# Mutating a minibinder against an IPExxxVDY family protein

The target, an IPExxxVDY family protein from Flavobacteriia (possibly one domain of it): MQLLTFDFEDDYSLIGIHSTEEDYKLAYLLNKHLKTKFNRCKQHLDFKNSNAEFPLFEYKDEHNFMNYYLINNKHIQYVNSNEMGGLFGGNYSTTSYLIPEKKNVDFFLKIEGGDHENYIQKTINNLKKINQIITSYSIELNTLKTKDHLIF

The starting 92-residue minibinder: GRLMNREEKAEEALRKLEELKEKYGVETPEEAFEALLREGVRIAELMKANPERKDEYRAQLYEIVNLLQMLRGFGVKKTPEYREFLALIRSQ

Predicted structure:
Amino acid sequence: MQLLTFDFEDDYSLIGIHSTEEDYKLAYLLNKHLKTKFNRCKQHLDFKNSNAEFPLFEYKDEHNFMNYYLINNKHIQYVNSNEMGGLFGGNYSTTSYLIPEKKNVDFFLKIEGGDHENYIQKTINNLKKINQIITSYSIELNTLKTKDHLIF
Amino acid sequence: GRLMNREEKAEEALRKLEELKEKYGVETPEEAFEALLREGVRIAELMKANPERKDEYRAQLYEIVNLLQMLRGFGVKKTPEYREFLALIRSQ
Repeated sequence: MQLLTFDFEDDYSLIGIHSTEEDYKLAYLLNKHLKTKFNRCKQHLDFKNSNAEFPLFEYKDEHNFMNYYLINNKHIQYVNSNEMGGLFGGNYSTTSYLIPEKKNVDFFLKIEGGDHENYIQKTINNLKKINQIITSYSIELNTLKTKDHLIF
Repeated sequence: GRLMNREEKAEEALRKLEELKEKYGVETPEEAFEALLREGVRIAELMKANPERKDEYRAQLYEIVNLLQMLRGFGVKKTPEYREFLALIRSQ
């Protein structure tokens, strides 16, 4: 059986979140305010030809038969030019994006399960209860050029 | 990384598919899906009839739903029976 017969990319919902919080703090806030149990995954997301690592948190909702993933869209790499022959002292940073066409999104909330579409608006309404979330909105998967980066 | 993680997921799905085919004596993902769905309906009815064991059955149904979703990665379509099953367990 070849790998090509396996495709998950169309059976989930995606919410974009704008927040300046660190990922672990946002997971804590979700757990506190929404009664979720997000836990950090051992594995990171990545993509070819990049050193960037995108952490994620998982919540297995057994009551509703749903799985939720809080996914970083950004990886900031700090470069100290003094270490590698740079002529100038100082720190530089570069930002890599898991989904580059959505640079304004800090985190994705990916929702899987049999009736995931029915949970989108309820989830957005619940996210609005968290002051540290500046905005959240549903993302149409067909507008994404790099959604393969969300397969895991 | 991502490539390995994707390949690892596909390999795990293939192993689970073969386990389901053996368990139910079937040959295709569609047949495995149908057999697993019948088992899910049976467990959902047991959960409704045995509220004191609800958490135990819910954990079993959660795993069944995950396996049904995995099987859709092999091209199995959502059927009316699948939608009815989800409605049944969602109301519990």

The binder's third and fourth helices lie against target K60–N67 and G113–D115, with target F65 as a hydrophobic centerpiece. Its N-terminal loop and first helix reach target F6, D46, I151 and F152.

All structures and binding changes here are computed, with no measurement to confirm them. Each mutant is built on and compared with the template, the best design so far. Mutations always refer to the binder.

## Mutant 1

Problem: R2 rests on target D46. Y62 lies across target K60, D61, E62 and F65 and hydrogen-bonds to target N67. What does R2S/Y62P do?

Solution: It comes out behind in the prediction. S2 only grazes target Q43, and P62 keeps just target F65. Proline probably costs both a broad contact and helix stability.

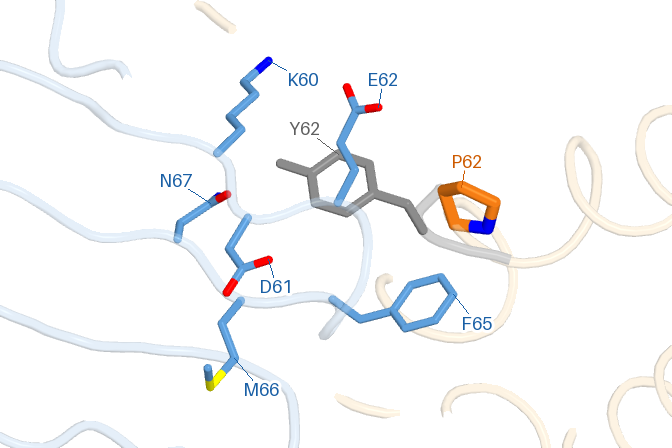
Y62P with target K60, E62, F65 and N67, showing the old side chain in gray, the new in orange and target residues in blue. Each close-up shows one of several predicted models, with close polar atoms joined by dashes; the discussion ignores those that don't recur across predictions.

## Mutant 2

Problem: Neither L3 nor R83 has a steady target contact. How does L3F/R83Y fare?

Solution: It is computed to be favorable and becomes the template. F3 nestles against target Q43, H44, L45, L56 and F152, while Y83 finds no lasting partner. The newly buried ring is the likelier cause, though neither mutation is isolated.

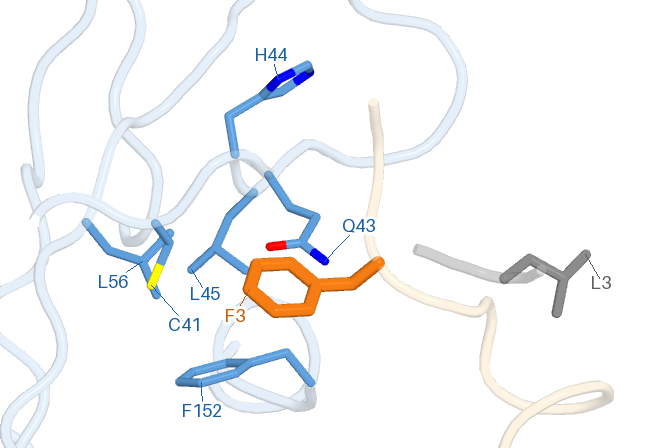
L3F with target Q43, H44, L45, L56 and F152, the old binder laid onto the new pose.

## Mutant 3

Problem: F3 occupies the patch around target L45. Q69 hydrogen-bonds to the backbone of target D11 and G113. What follows from F3T/Q69E?

Solution: A weaker binder is expected. T3 reaches only target L45 and F152. E69 bonds to the target G114 backbone but brings negative charge near target D11. Lost packing and repulsion may both contribute.

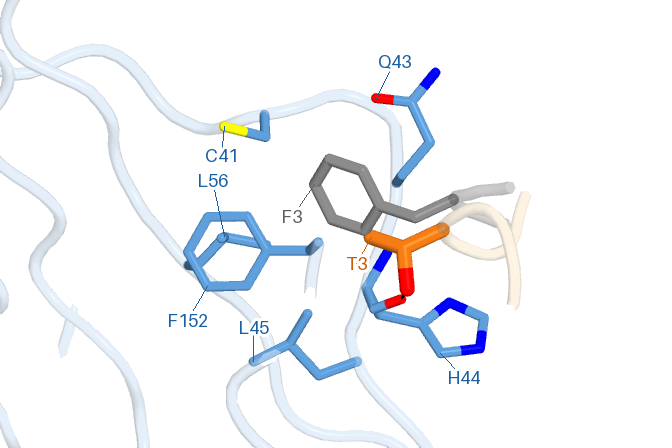
F3T with target Q43, H44, L45, L56 and F152.

## Mutant 4

Problem: R6 leans on target F8 and forms a salt bridge with target D148, while M70 brushes target F6. Does R6N/M70Y matter?

Solution: The prediction hardly moves, and the template stays. N6 retains target F8, and Y70 remains marginal. The lost salt bridge appears dispensable.

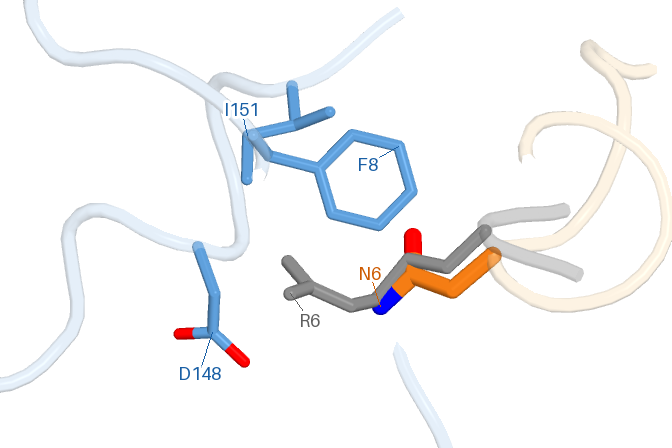
R6N with target F8, D148 and I151.

## Mutant 5

Problem: F3 covers the target L45 patch, and V65 touches target F65. Where does F3N/V65I land?

Solution: It comes out about level and is not kept. I65 holds the same contact. N3 touches target L45 and bonds to the target D46 backbone, while binder G1 and R2 gain hydrogen bonds, perhaps offsetting the missing ring.

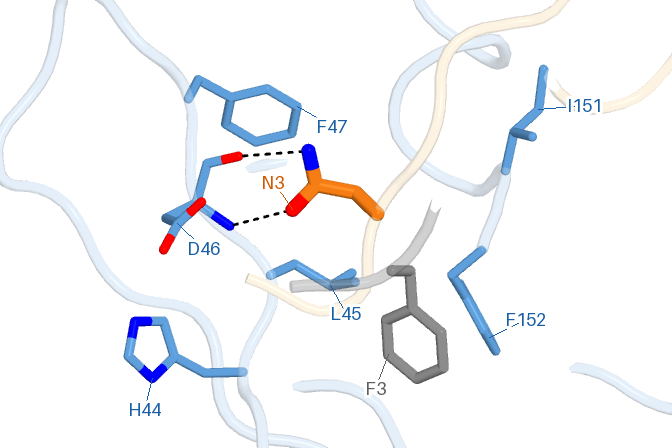
F3N with target L45, D46 and F152, the old binder laid onto the new pose.

## Mutant 6

Problem: M4 has no steady partner, and A13 sits against target F6. What is the effect of M4K/A13G?

Solution: This mutant comes out ahead in the prediction and is the new template. G13 gives up its contact, but K4 forms a backbone-to-backbone hydrogen bond with target I151. Binder R2 takes over target Q43, H44 and L45 as F3 shifts to target F47 and H149. The reseated loop may explain the gain better than lysine's charge does.

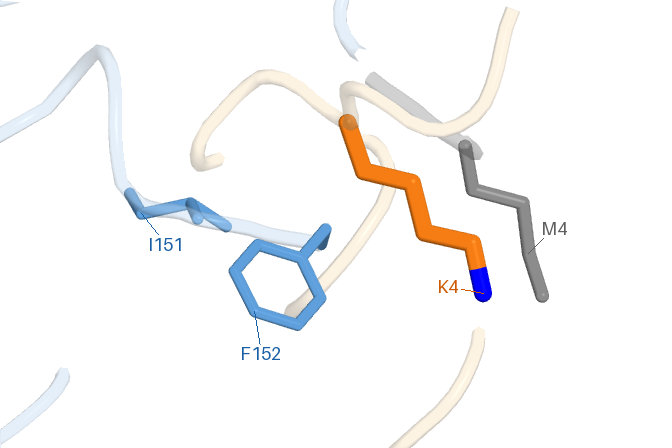
M4K with target I151 and F152, the old binder laid onto the new pose.

## Mutant 7

Problem: F3 now meets target F47 and H149. K9 lies on target F8 and I151 and bonds to the target F152 backbone. How does F3L/K9Q compare?

Solution: The pair is computed to be unfavorable. Q9 preserves those contacts, but binder L3 moves to target L45, L56 and F152, and R2 loses its salt bridge with target E58. A disturbed loop or the missing charge could be responsible.

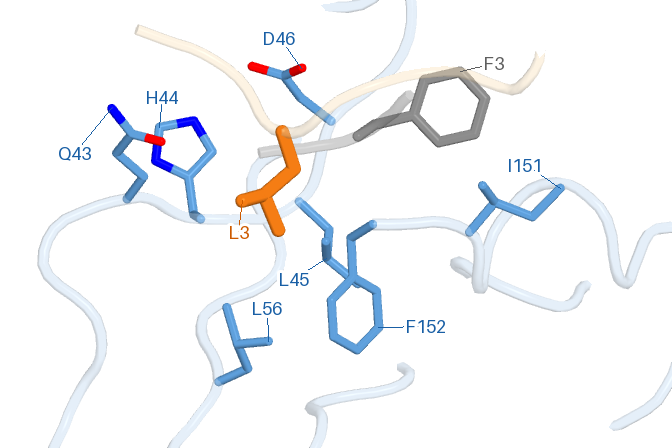
F3L with target L45, L56 and F152.

## Mutant 8

Problem: E7 has no regular contact, while K9 engages target F8, I151 and F152. What happens with E7V/K9L?

Solution: It is expected to bind more weakly. V7 skims target L3. L9 keeps the packing but cannot hydrogen-bond to target F152, and binder K4 loses its backbone bond, suggesting a looser hold on the target's C-terminus.

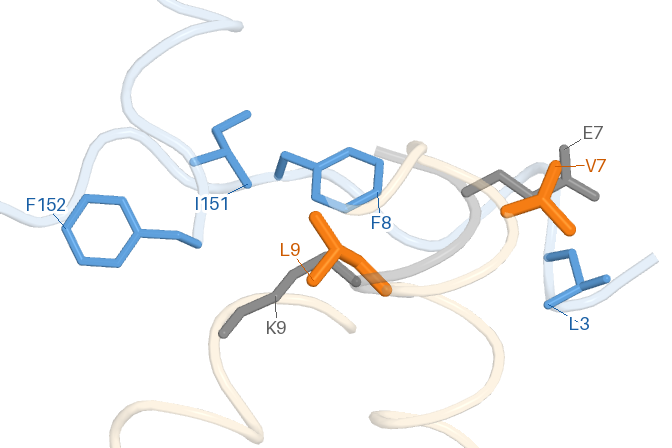
K9L and E7V with target L3, F8, I151 and F152.

## Mutant 9

Problem: Binder E11 grazes target L3. K78 pairs with target D11 and bonds to the target G114 backbone. What does E11D/K78G change?

Solution: Predicted binding is much the same, so the template stands. Neither new residue keeps a steady contact. Binder Q69 gains a bond to the target G113 backbone, which may compensate.

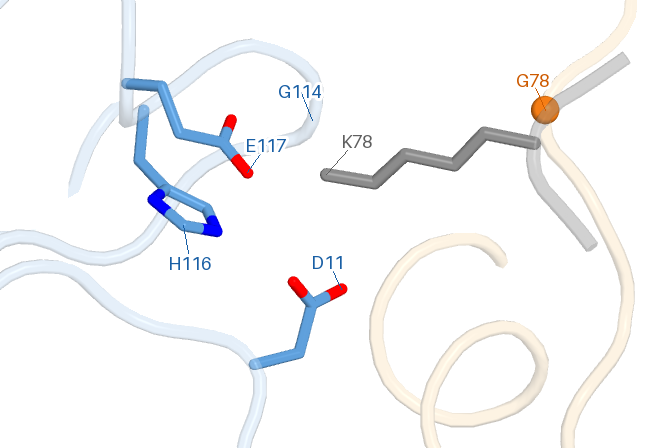
K78G with target D11 and G114.

## Mutant 10

Problem: K4 makes its backbone bond to target I151. R90 forms a salt bridge with target D115 and a hydrogen bond with target Y119. How does K4E/R90N do?

Solution: The computed result is a tie, leaving the template in place. E4 scarcely reaches target I151 and F152, while N90 hydrogen-bonds to target D115. Binder R2 loses contacts, but K9, R58 and R72 gain some, possibly balancing the loss.

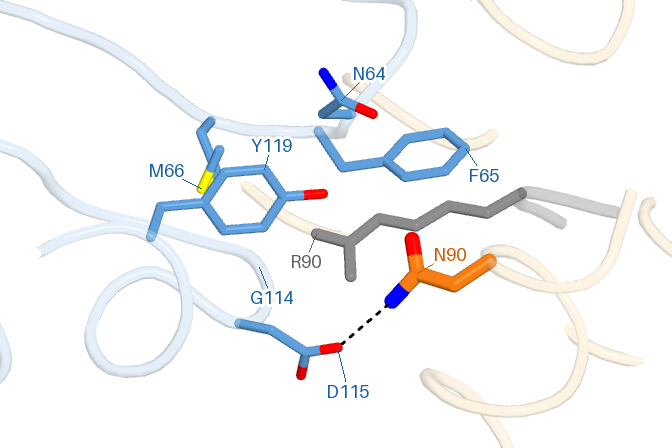
R90N with target D115 and Y119.

## Mutant 11

Problem: K9 touches target F8 and I151 and bonds to target F152. R58 stretches over target E62, H63 and F65. What comes of K9R/R58L?

Solution: It falls behind in the prediction. R9 loses the hydrogen bond despite keeping the charge, and L58 reaches only target F65. Either loss could matter.

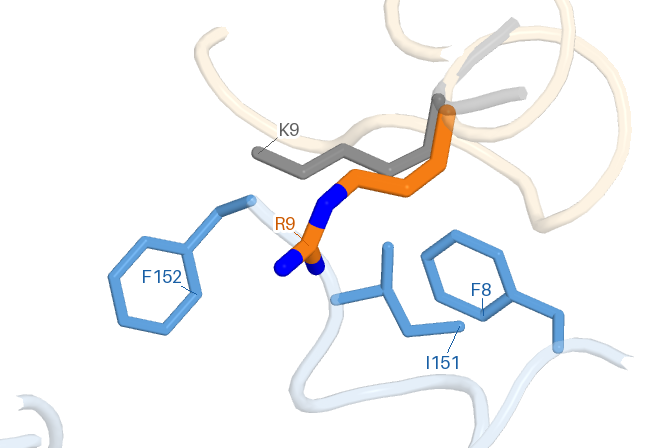
K9R with target F8, I151 and F152.

## Mutant 12

Problem: Neither E45, in the binder's second helix, nor L68, in its third, steadily touches the target. What does E45R/L68Q do?

Solution: It is expected to be a stronger binder and becomes the template. Both positions remain out of contact. Binder K78 and R90 add packing on target G114 and N64, respectively, but other contacts disappear, so the interface offers no clear explanation.

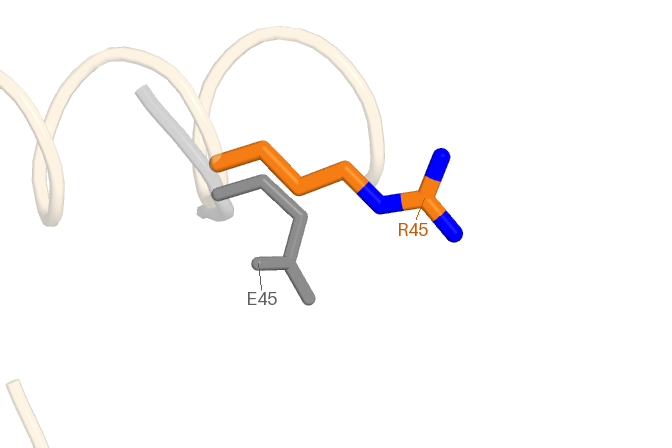
E45R, with no target residue close enough to draw.

## Mutant 13

Problem: E34 has no steady partner, while R72 forms salt bridges with target E9 and D11. What is predicted for E34R/R72L?

Solution: Little changes, and the template is retained. R34 stays out of contact and L72 barely reaches the target. New bonds, including a salt bridge from binder K78 to target E117, may make up the difference.

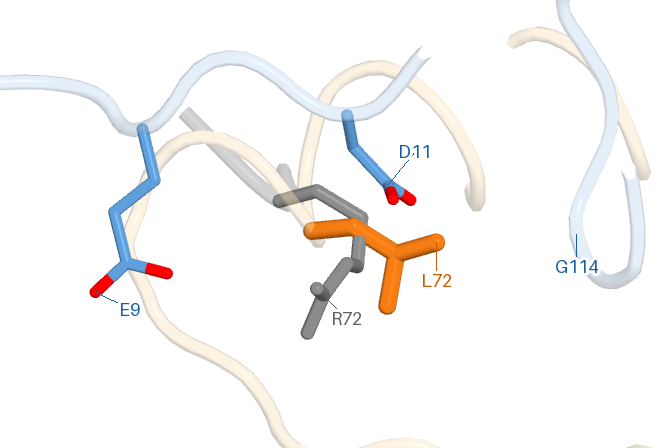
R72L with target E9, D11 and G114.

## Mutant 14

Problem: Y83 now rests on target D115, and R90 engages target N64, F65 and D115. How does Y83F/R90K compare?

Solution: The two designs are computed to be about equal, so the template stays. Both replacements preserve their contacts, and K90 adds a bond to target Y119. The tyrosine hydroxyl seems unnecessary.

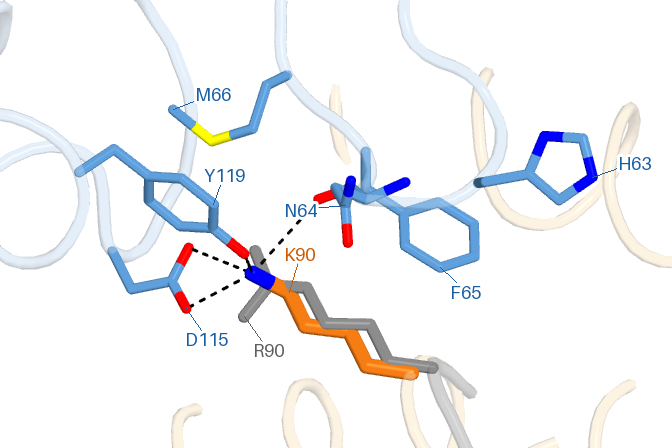
R90K with target N64, F65, D115 and Y119.

## Mutant 15

Problem: F3 sits against target F47 and H149, and E7 has no steady contact. What follows from F3Y/E7D?

Solution: The pair is neutral in the prediction and is not adopted. Y3 keeps both partners and adds target L45, while binder D7 remains free. The site apparently accepts either ring.

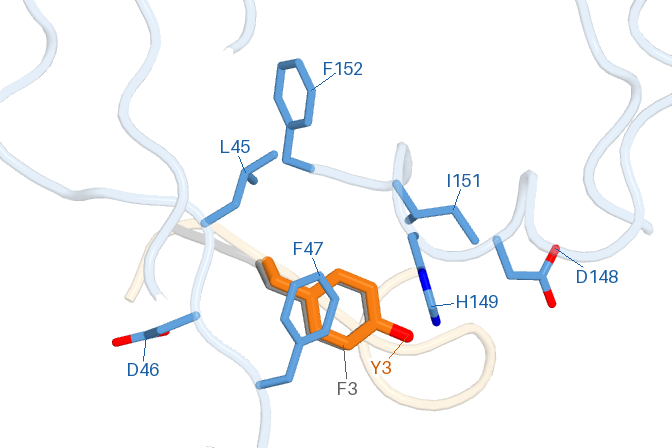
F3Y with target L45, F47 and H149.

## Mutant 16

Problem: V65 and I89 both press against target F65. What is the effect of V65D/I89L?

Solution: It is computed to be unfavorable. Both still touch that ring, and D65 bonds to the target G114 backbone. Burying a carboxylate where isoleucine was tolerated is the probable cost, though L89 may contribute.

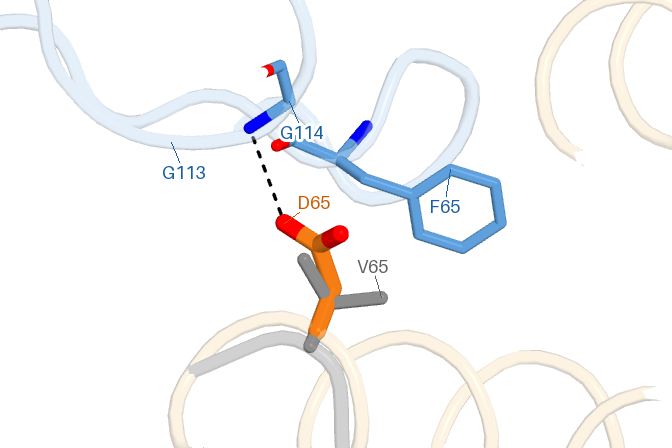
V65D with target F65, G113 and G114.

## Mutant 17

Problem: L14 has no lasting contact, and Y82 lies on target G114. Where does L14D/Y82M land?

Solution: It draws level in the prediction, and the template holds. D14 finds no partner, while M82 still covers target G114, suggesting that this contact needs no ring.

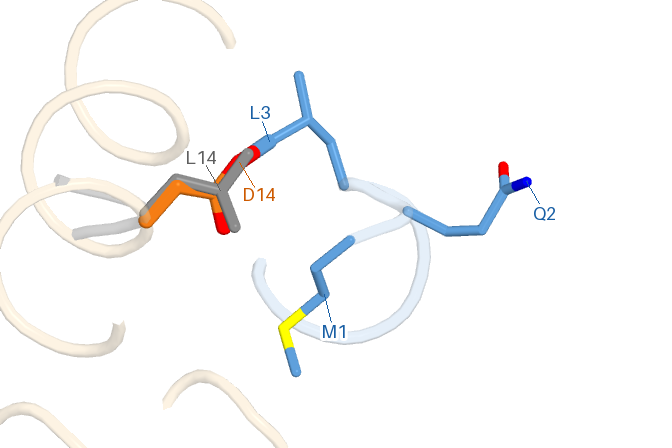
L14D with target M1, Q2 and L3.

## The resulting design

The best design is mutant 12, carrying L3F/M4K/A13G/E45R/L68Q/R83Y. It comes out far ahead of the start in the prediction, with a confidently modelled interface.

Its sequence: GRFKNREEKAEEGLRKLEELKEKYGVETPEEAFEALLREGVRIARLMKANPERKDEYRAQLYEIVNLQQMLRGFGVKKTPEYYEFLALIRSQ

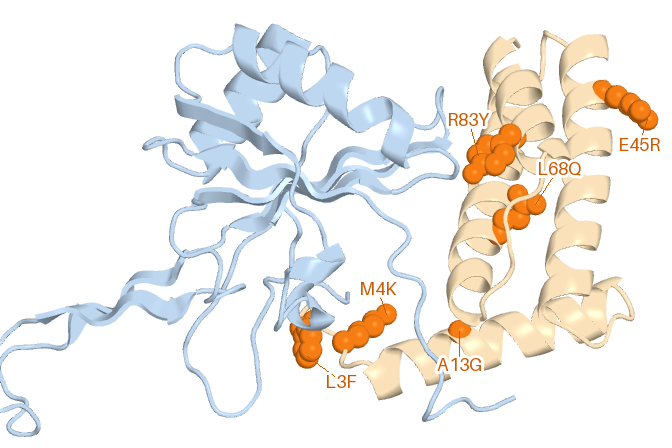
The final complex, with the target pale blue, the binder pale orange and side chains that differ from the start as orange spheres.

## What this target wants

Because mutations came in pairs, single-position preferences are inferences. The predictions favor surrounding target F65 with hydrophobic side chains at binder positions 61, 65 and 89, alongside long R58 and aromatic Y62, which also hydrogen-bonds to target N67.

At the binder's N-terminus, they favor phenylalanine or tyrosine at position 3, although asparagine held level in one rearranged loop. In the best model, backbone bonds from binder positions 2 and 4 secure this segment. Lysine looks preferable at position 9, since every mutant replacing it fell behind.

The salt bridges from binder positions 6, 72, 78 and 90 each appear replaceable, while changes away from the interface can still matter. The predictions argue against proline at binder position 62, shortening R58, and acidic residues at binder positions 65 and 69, beside target F65 and D11.